A nanobody on the helical face of an Rrf2 family regulator

The target is an Rrf2 family transcriptional regulator from Flammeovirgaceae, and the binder is a nanobody. The chemical problem is a mixed surface. Greasy side chains lie on helices beside acids and lysines, and the neighboring loops add polar and positively charged groups. A binder has to cover the greasy part, satisfy the polar groups and avoid setting like charges against each other. Both the structures and the outcomes described here are computed from modeled complexes of target and binder; nothing has been measured.

The target sequence is: MKSSKFIVATHLMTILALNQGKKVTSAEIAWSINTNPVLVRKLISLLKKRNLVVSEVGADGGNKLAKKAFEITLLDIYNAIESGAVFQKPYGKINIECVIARNIMPVLDHHFNKAQLAMLGELSKTSLQTVSLEIIQSEKLKMR

The starting nanobody sequence is: EVQLVESGGGLVQAGGSLRLSCVASGIISNGILMAWYRQPPGNERDWVATILYRYTEYADSVKGRFTVSRDNAKNTLYLQMNSLEPEDTATYYCWDSLRKIWGQGTLVTVSS

The predicted pose of the binder on its target:
């Protein structure tokens, strides 16, 4: 994970979940995250492509969830925002004269695939609703 | 420094309604968790309701009878209390989770 885009997108999605189906403007989202609205609109575009967010333009416009919060997983958000494999392959030509060079990727591929599947599996277990409720609970514990 | 001021309390007959207000001297935004608590005479403060954005949560004893809401343009938190019972008699406080402050409270007395 090379960027904070996944965390920022999850923050954005949590706002929409807590607003209970009422639209939230990109400006209000940007205020909460403390970022510029251009980034917020870029992330919304990615989330819309995956049918996680719907948007309306104009004076009464805004953003809301396209599905119920319990139907959206952290994996859904991850897939909308992140691209490519967790482990990148080397650039350039392989030195086929070297036994290590011609064998390293086939040998590691099995191990990397298992690690990636485990990470994706964990993200699929947590819904946006769960994250939203945990945030409320965390704030309530600070009251004690 | 932000202050919270509750109002709208008073004497009401069982079955009646009251609307409490909590006016903040500073901005209360949707991202600030606000809550209502109440303290019955001689008892500890009990949680009543929570609001964060449009998410609301209620104590079982008031669910269906009380509604929390906010008007951010007026920096005001509301508690609509319907079908009041003598057990609802208490001093009602609002709570701002960001600033960790209480209001002074407003007394509600429900007579049978």
């Amino acid at each position: 994970m090379k960027s904070s885009k996944f965390i920022v997108a999850t923050h954005l999605m949590t706002i929409l979940a807590l607003n209970q189906g009422k639209k939230v403007t990109s400006a209000e989202i940007a205020w909460s995250i403390n970022t510029n609205p251009v980034l917020v609109r870029k992330l919304i575009s990615l989330l819309k492509k995956r049918n996680l967010v719907v948007s309306e333009v104009g004076a009464d416009g805004g953003n809301k969830l396209a599905k119920k919060a319990f139907e959206i997983t952290l994996l859904d958000i991850y897939n909308a925002i992140e691209s490519g494999a967790v482990f990148q392959k080397p650039y350039g030509k392989i030195n086929i004269e070297c036994v290590i060079a011609r064998n390293i990727m086939p040998v590691l591929d099995h191990h990397f695939n298992k690690a990636q599947l485990a990470m994706l599996g964990e993200l699929s277990k947590t819904s946006l609703q769960t994250v939203s409720l945990e945030i409320i609970q965390s704030e309530k514990l600070k009251m004690r | 420094e932000v202050q919270l001021v509750e109002s709208g309390g008073g004497l009401v007959q069982a079955g009646g309604s009251l609307r409490l207000s909590c006016v903040a001297s500073g901005i209360i935004s949707n991202g600030i968790l606000m809550a209502w608590y109440r303290q019955p005479p001689g008892n500890e403060r009990d949680w009543v309701a929570t609001i964060l954005y449009r998410y609301t949560e209620y104590a079982d004893s008031v669910k269906g009878r009380f509604t929390v809401s906010r008007d951010n343009a007026k920096n005001t938190l509301y508690l609509q209390m319907n079908s009041l019972e003598p057990e609802d008699t208490a001093t009602y406080y609002c709570w701002d989770s960001l600033r960790k402050i209480w209001g002074q409270g407003t007394l509600v007395t429900v007579s049978s």

In the starting model, the second binding loop (CDR2) does much of the work. The binder's L52, Y53 and Y55 cover the target's L18, with Y53 also reaching I15 and N19. R54 lies over N19, Q20 and K22, and E57 forms a salt bridge with K140. In CDR1, S29 rests against W31, N30 hydrogen-bonds to E28, and L33 meets E139. In CDR3, W95 covers M143 and S97 hydrogen-bonds to E139. Y37, from the framework, also touches M143. Each design below is compared with the running best, which at first is this starting nanobody.

The first design makes two changes, N30R in CDR1 and Y53F in CDR2. It comes out behind in the prediction, so the start remains the running best. R30 exchanges the hydrogen bond to the target's E28 for a salt bridge, and F53 still covers I15, L18 and N19 without tyrosine's hydroxyl. These contacts look sound, and they do not explain the result.

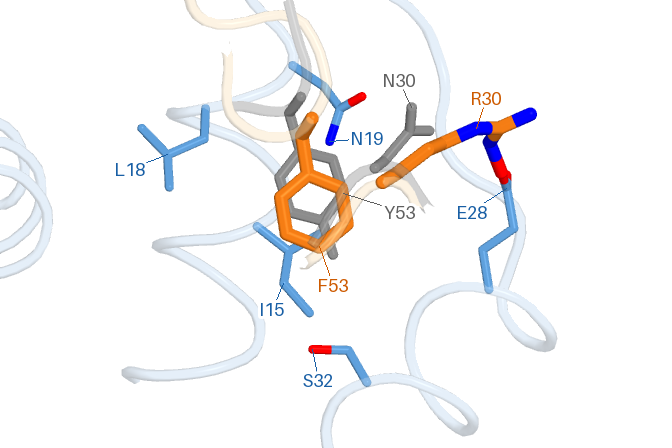
Close-up of N30R and Y53F, with the old side chains in gray, the new ones in orange and the target's I15, L18, N19, E28 and S32 in blue. Throughout, dashed lines are the polar contacts of just the one model drawn; the text counts only contacts that most of the models share.

The next design pairs S29R in CDR1 with R54Q in CDR2. It is more likely to bind than the start, by the model, and becomes the running best. R29 keeps the contact with the target's W31. Q54 still lies over N19, Q20 and K22, and its backbone bonds to both L18 and N19, where R54 had bonded to N19 through a different hydrogen bond. One plausible reason is that a neutral side chain suits the neighborhood of the positive K22 better than arginine does, though the two changes were not separated.

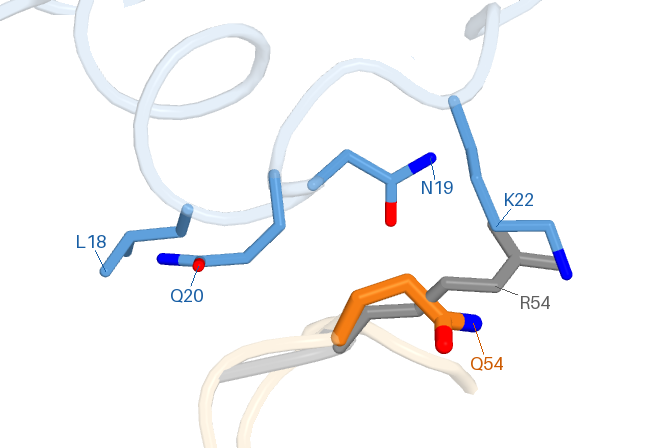
Close-up of R54Q beside the target's L18, N19, Q20 and K22.

Next come R29S, which restores the original serine, and Q54F. The calculation disfavors this pair, and the running best is unchanged. S29 now makes only slight contact with the target's W31. F54 keeps its backbone pairing with L18 and its cover of N19, Q20 and K22, but the backbone hydrogen bond to N19 is gone. Phenylalanine's side chain cannot hydrogen-bond, which may be a poor match for this polar patch.

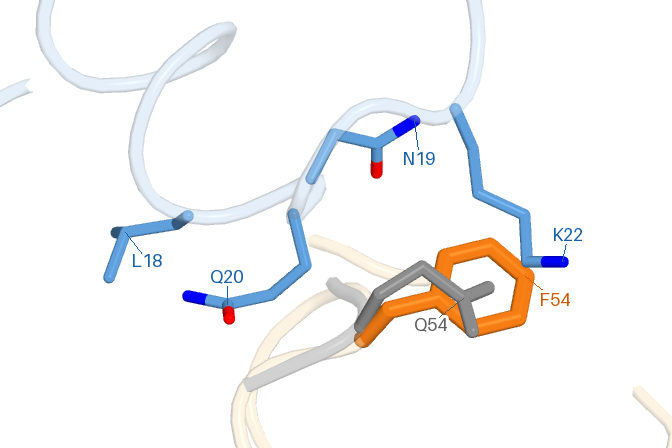
Close-up of Q54F beside the target's L18, N19, Q20 and K22.

Another design changes L52P and E57N, both in CDR2. It is much less likely to bind, by the model, and is set aside. In the running best, L52 covers the target's L18 and E57 forms the salt bridge with K140. The model finds no reliable placement for the altered binder, so its new contacts cannot be read. Asparagine has no charge to offer K140, which may be part of the trouble, but proline's share is unknown.

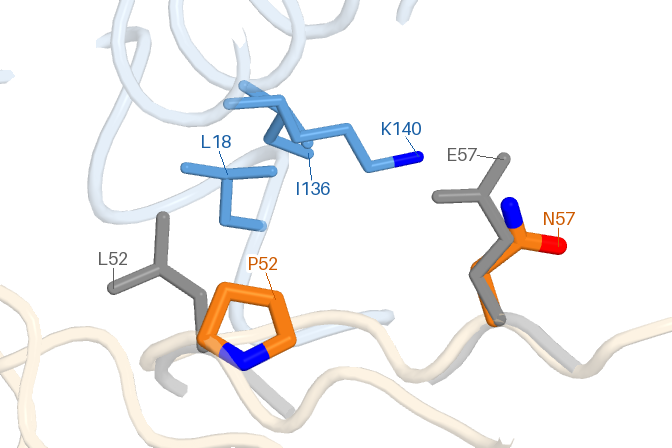
Close-up of L52P and E57N, laid onto the earlier design's pose, with the target's L18, I136 and K140.

A single change follows, Q54S. The prediction puts it about level with the running best, which is kept. S54 retains the backbone hydrogen bonds to the target's L18 and N19 and adds another bond to N19, while giving up contact with Q20 and K22. A small polar side chain therefore seems tolerable here, perhaps because the extra bond offsets the lost cover.

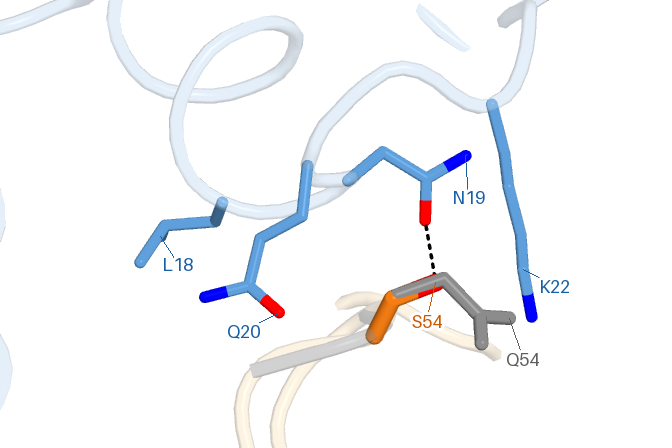
Close-up of Q54S beside the target's L18, N19, Q20 and K22.

Two neighbors in CDR2 change together in the next design, Y53I and Q54H. It falls far behind in the prediction, and the running best stands. Y53 had covered the target's I15, L18, N19 and E28, and Q54 had held N19, Q20 and K22. No dependable pose emerges for the new pair. Isoleucine lacks the flat aromatic ring of tyrosine, a possible cause, but the effect of histidine cannot be separated from it.

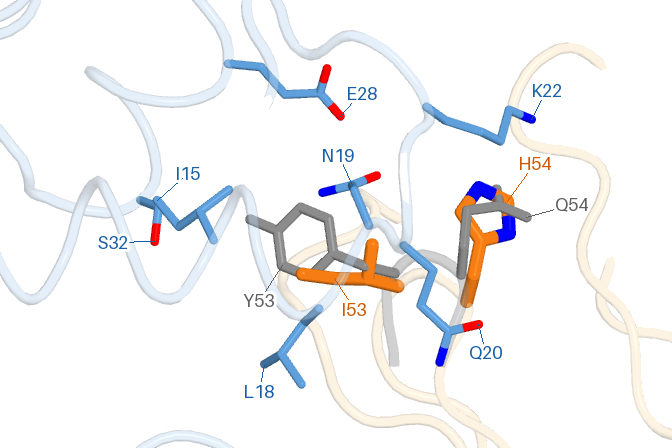
Close-up of Y53I and Q54H beside the target's I15, L18, N19, Q20, K22, E28 and S32.

Attention moves to CDR3 with S97N and K100W. This design is favored by the calculation and becomes the running best. N97 keeps the hydrogen bond to the target's E139 and now lies against M143. K100 had made little contact with E139, whereas W100 hydrogen-bonds to the backbone of K142 and covers K142 and R144. W95 shifts from M143 to R144. Removing a positive charge near K142 and R144 may help, although N97 arrived in the same step.

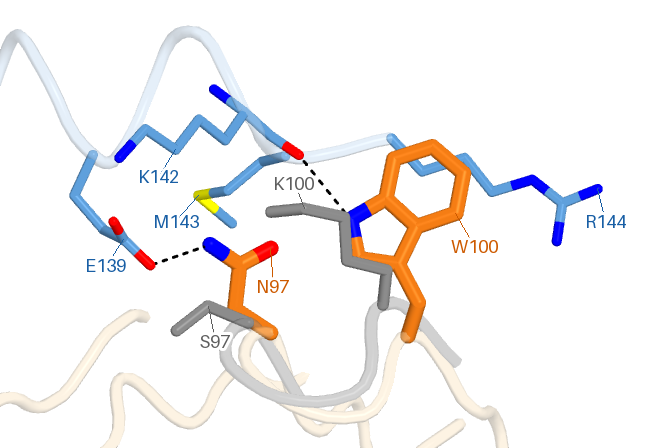
Close-up of S97N and K100W beside the target's E139, K142, M143 and R144.

The next design combines R29N in CDR1 with W95K in CDR3. It is far less likely to bind, by the model, and is not carried forward. Before the change, R29 touches the target's W31 and W95 lies against R144. Afterward the model offers no trustworthy arrangement. Lysine would bring a positive charge toward the positive R144, a likely handicap, but the loss cannot be pinned on either change.

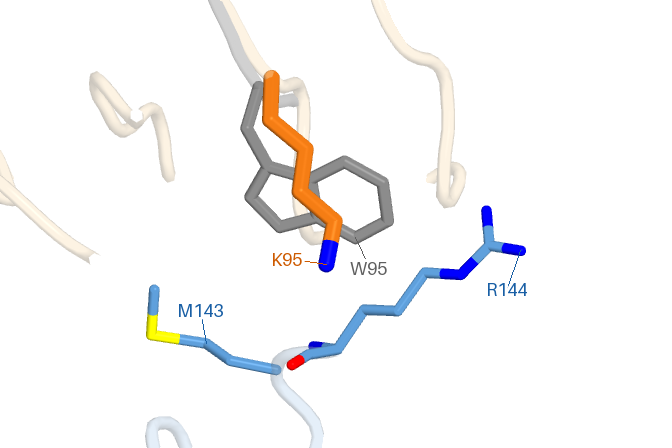
Close-up of W95K, laid onto the earlier design's pose, with the target's M143 and R144.

One change, W100Q, makes up the next design. It comes out ahead in the prediction and becomes the running best. Q100 keeps the hydrogen bond to the backbone of the target's K142 but loses the tryptophan's broad cover of K142 and R144. In exchange, the binder's Y37 now meets R144 and N97 meets K142. The smaller side chain may leave room for these neighbors, and here the gain belongs to this change alone.

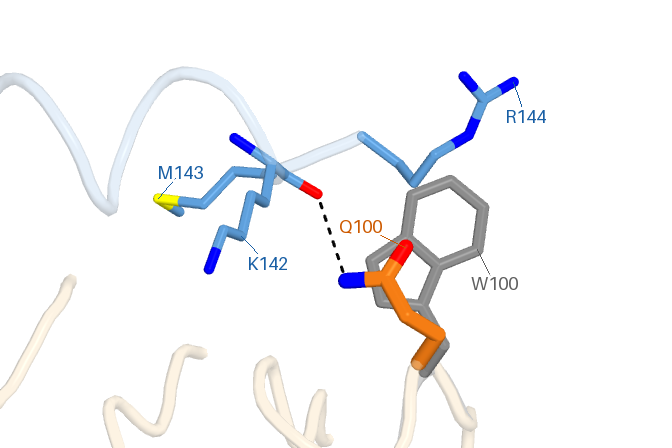
Close-up of W100Q beside the target's K142, M143 and R144.

Four changes arrive together next: I32T in CDR1, and T50L, Y53W and Y55H in CDR2. The design is more likely to bind, by the model, and takes over as the running best. Position 32 has no steady target contact before or after. L50 now covers the target's K140 and M143, where T50 made little contact. W53 keeps I15, L18 and N19 and adds V24 and E28. H55 preserves the contacts of Y55 with L18 and I136. The larger greasy surface at 50 and 53 may account for the gain, but the four changes are not separated.

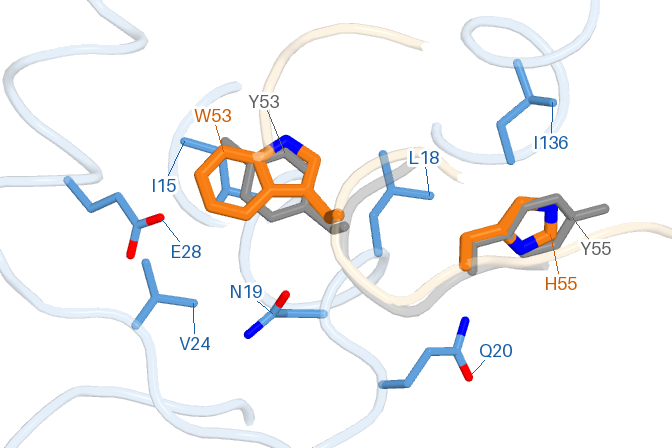
Close-up of Y53W and Y55H beside the target's I15, L18, N19, Q20, V24, E28 and I136.

Another four-part design has R29S, W53Y, Q54N and N97S. The calculation strongly disfavors it, and the running best remains. S29 still touches the target's W31. Y53 gives up V24 and E28 but gains a hydrogen bond to S32, and N54 bonds through its side chain to the backbone of N19 while losing K22. S97 loses both hydrogen bonds that N97 made to E139, and Y37 loses its contacts with R144. Serine's shorter side chain may not reach E139 as well, though any of the four could matter.

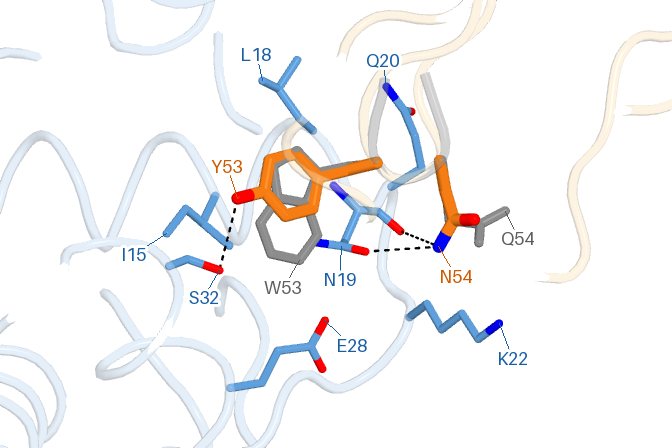
Close-up of W53Y and Q54N beside the target's I15, L18, N19, Q20, K22, E28 and S32.

The next design carries G31S, L50D, Q54F and N97S. It lands far behind in the prediction and is dropped. S31, like G31, makes little contact with the target's W31. D50 forms a salt bridge with K140 but abandons M143. F54 loses the backbone bond to N19, and S97 keeps only one of the two hydrogen bonds to E139. Y37 again loses R144. Aspartate gives M143 no greasy partner, so the new charge pair may not repay what is lost.

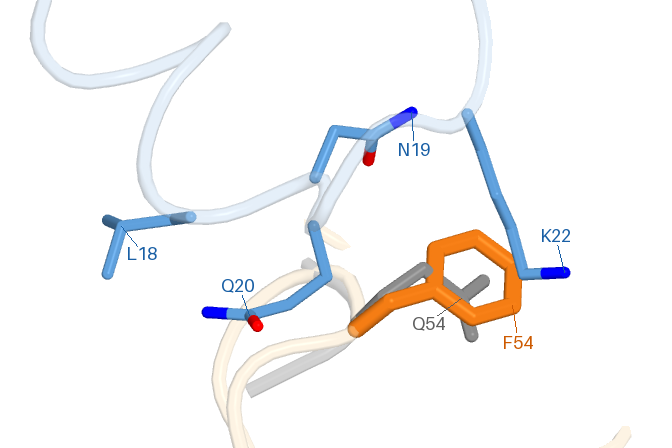
Close-up of Q54F beside the target's L18, N19, Q20 and K22.

R29E and L52W make up the following design. It is much less likely to bind, by the model, so the running best is kept. E29 still rests against the target's W31, and W52 covers I135 and I136 as well as L18. Elsewhere, L33 loses E139, and Y37 trades its contacts with R144 for a hydrogen bond to the backbone of M143. The bulk of tryptophan may disturb its surroundings, but the reversed charge at 29 is an equally open explanation.

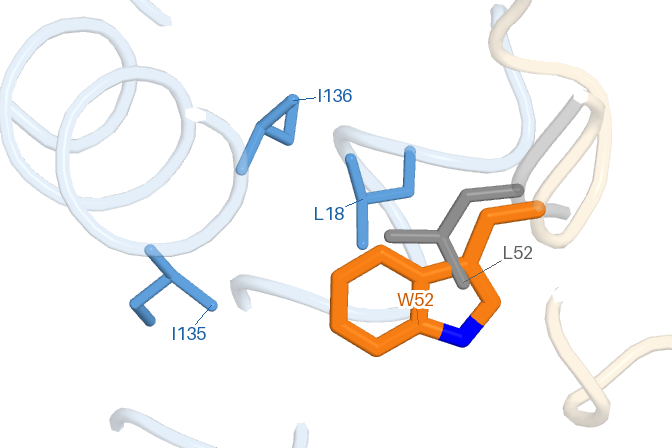
Close-up of L52W beside the target's L18, I135 and I136.

Next, Q54T is joined by N97F. This design is heavily disfavored by the calculation, and the running best does not move. T54 keeps the backbone bonds to the target's L18 and N19, and its side chain adds one to the backbone of L18. F97 still touches E139 but loses both hydrogen bonds to it, along with the contacts to K142 and M143. Y37 also loses R144. Phenylalanine cannot replace asparagine's hydrogen bonds, which is the likelier weakness, though not an isolated one.

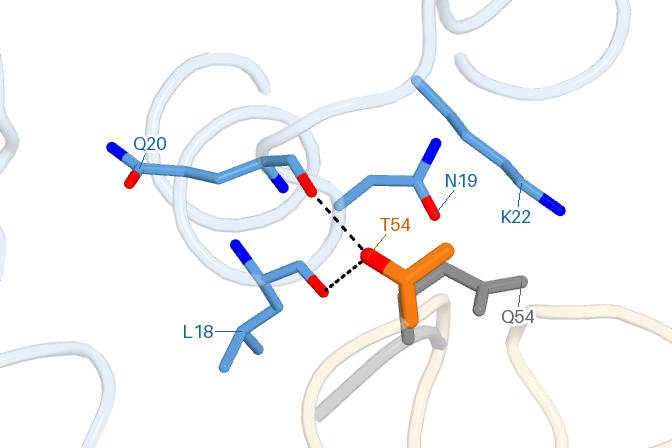
Close-up of Q54T beside the target's L18, N19, Q20 and K22.

The last design changes W53R and Q100Y. It comes out behind in the prediction and is not adopted. R53 gains a salt bridge with the target's E28 and a hydrogen bond to N19, but gives up I15 and V24. Y100 keeps the bond to the backbone of K142 and adds cover of K142 and R144. Meanwhile, Q54 loses its backbone bond to N19 and N97 loses K142. A charged side chain is probably a poor substitute for tryptophan beside I15 and V24.

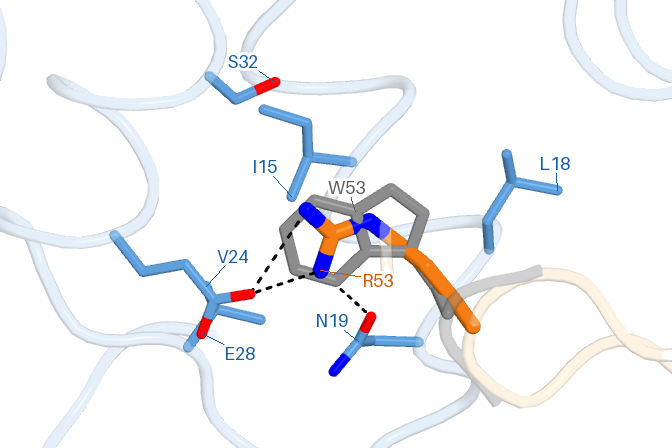
Close-up of W53R beside the target's I15, L18, N19, V24, E28 and S32.

The overall best is therefore the design that introduced I32T, T50L, Y53W and Y55H. It also carries S29R, R54Q, S97N and K100Q, and it is predicted to be far more likely to bind than the start. Its sequence is: EVQLVESGGGLVQAGGSLRLSCVASGIIRNGTLMAWYRQPPGNERDWVALILWQHTEYADSVKGRFTVSRDNAKNTLYLQMNSLEPEDTATYYCWDNLRQIWGQGTLVTVSS

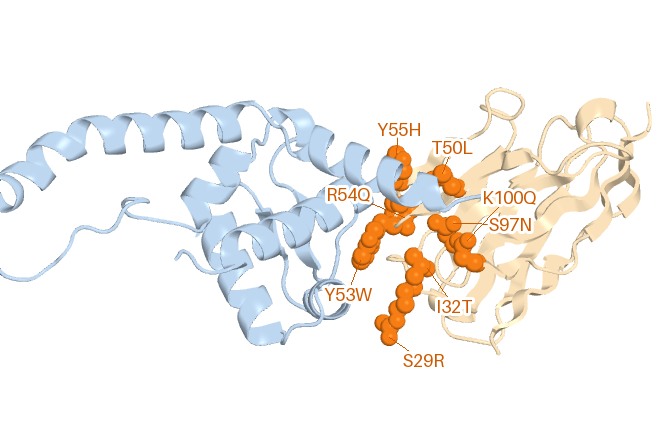
The whole final complex, with the target in pale blue, the binder in pale orange and the side chains that differ from the start as orange spheres.

What this target wants, as far as the predictions favor anything, is a greasy and aromatic CDR2 framed by well-placed polar groups. Position 53 calls for a broad aromatic side chain over I15 and L18, with tryptophan in the best design; phenylalanine, isoleucine and arginine all appear in designs that lose, though never alone. Leucine is the choice to keep at 52, against L18, and at 50, near K140 and M143. Position 54 favors a small or medium neutral polar residue beside N19. Glutamine and serine are nearly equal there, while phenylalanine appears only in losing designs.

E57 is worth keeping opposite K140, and N30 opposite E28. In CDR3, W95 should stay, N97 suits E139, and glutamine at 100 is the best supported choice, since its advantage over tryptophan was seen in isolation. At 29, arginine is the safest reading, but every alternative was tried in company.

Things to avoid are added positive charge near K142 and R144, loss of the hydrogen bonds to E139, and charge placed where greasy cover is needed. New salt bridges at 30, 50 and 53 all appear in designs that fall behind, so an extra charge pair is no guarantee of a better prediction. Most of these lessons come from combined changes, and testing them one at a time would show which ones hold.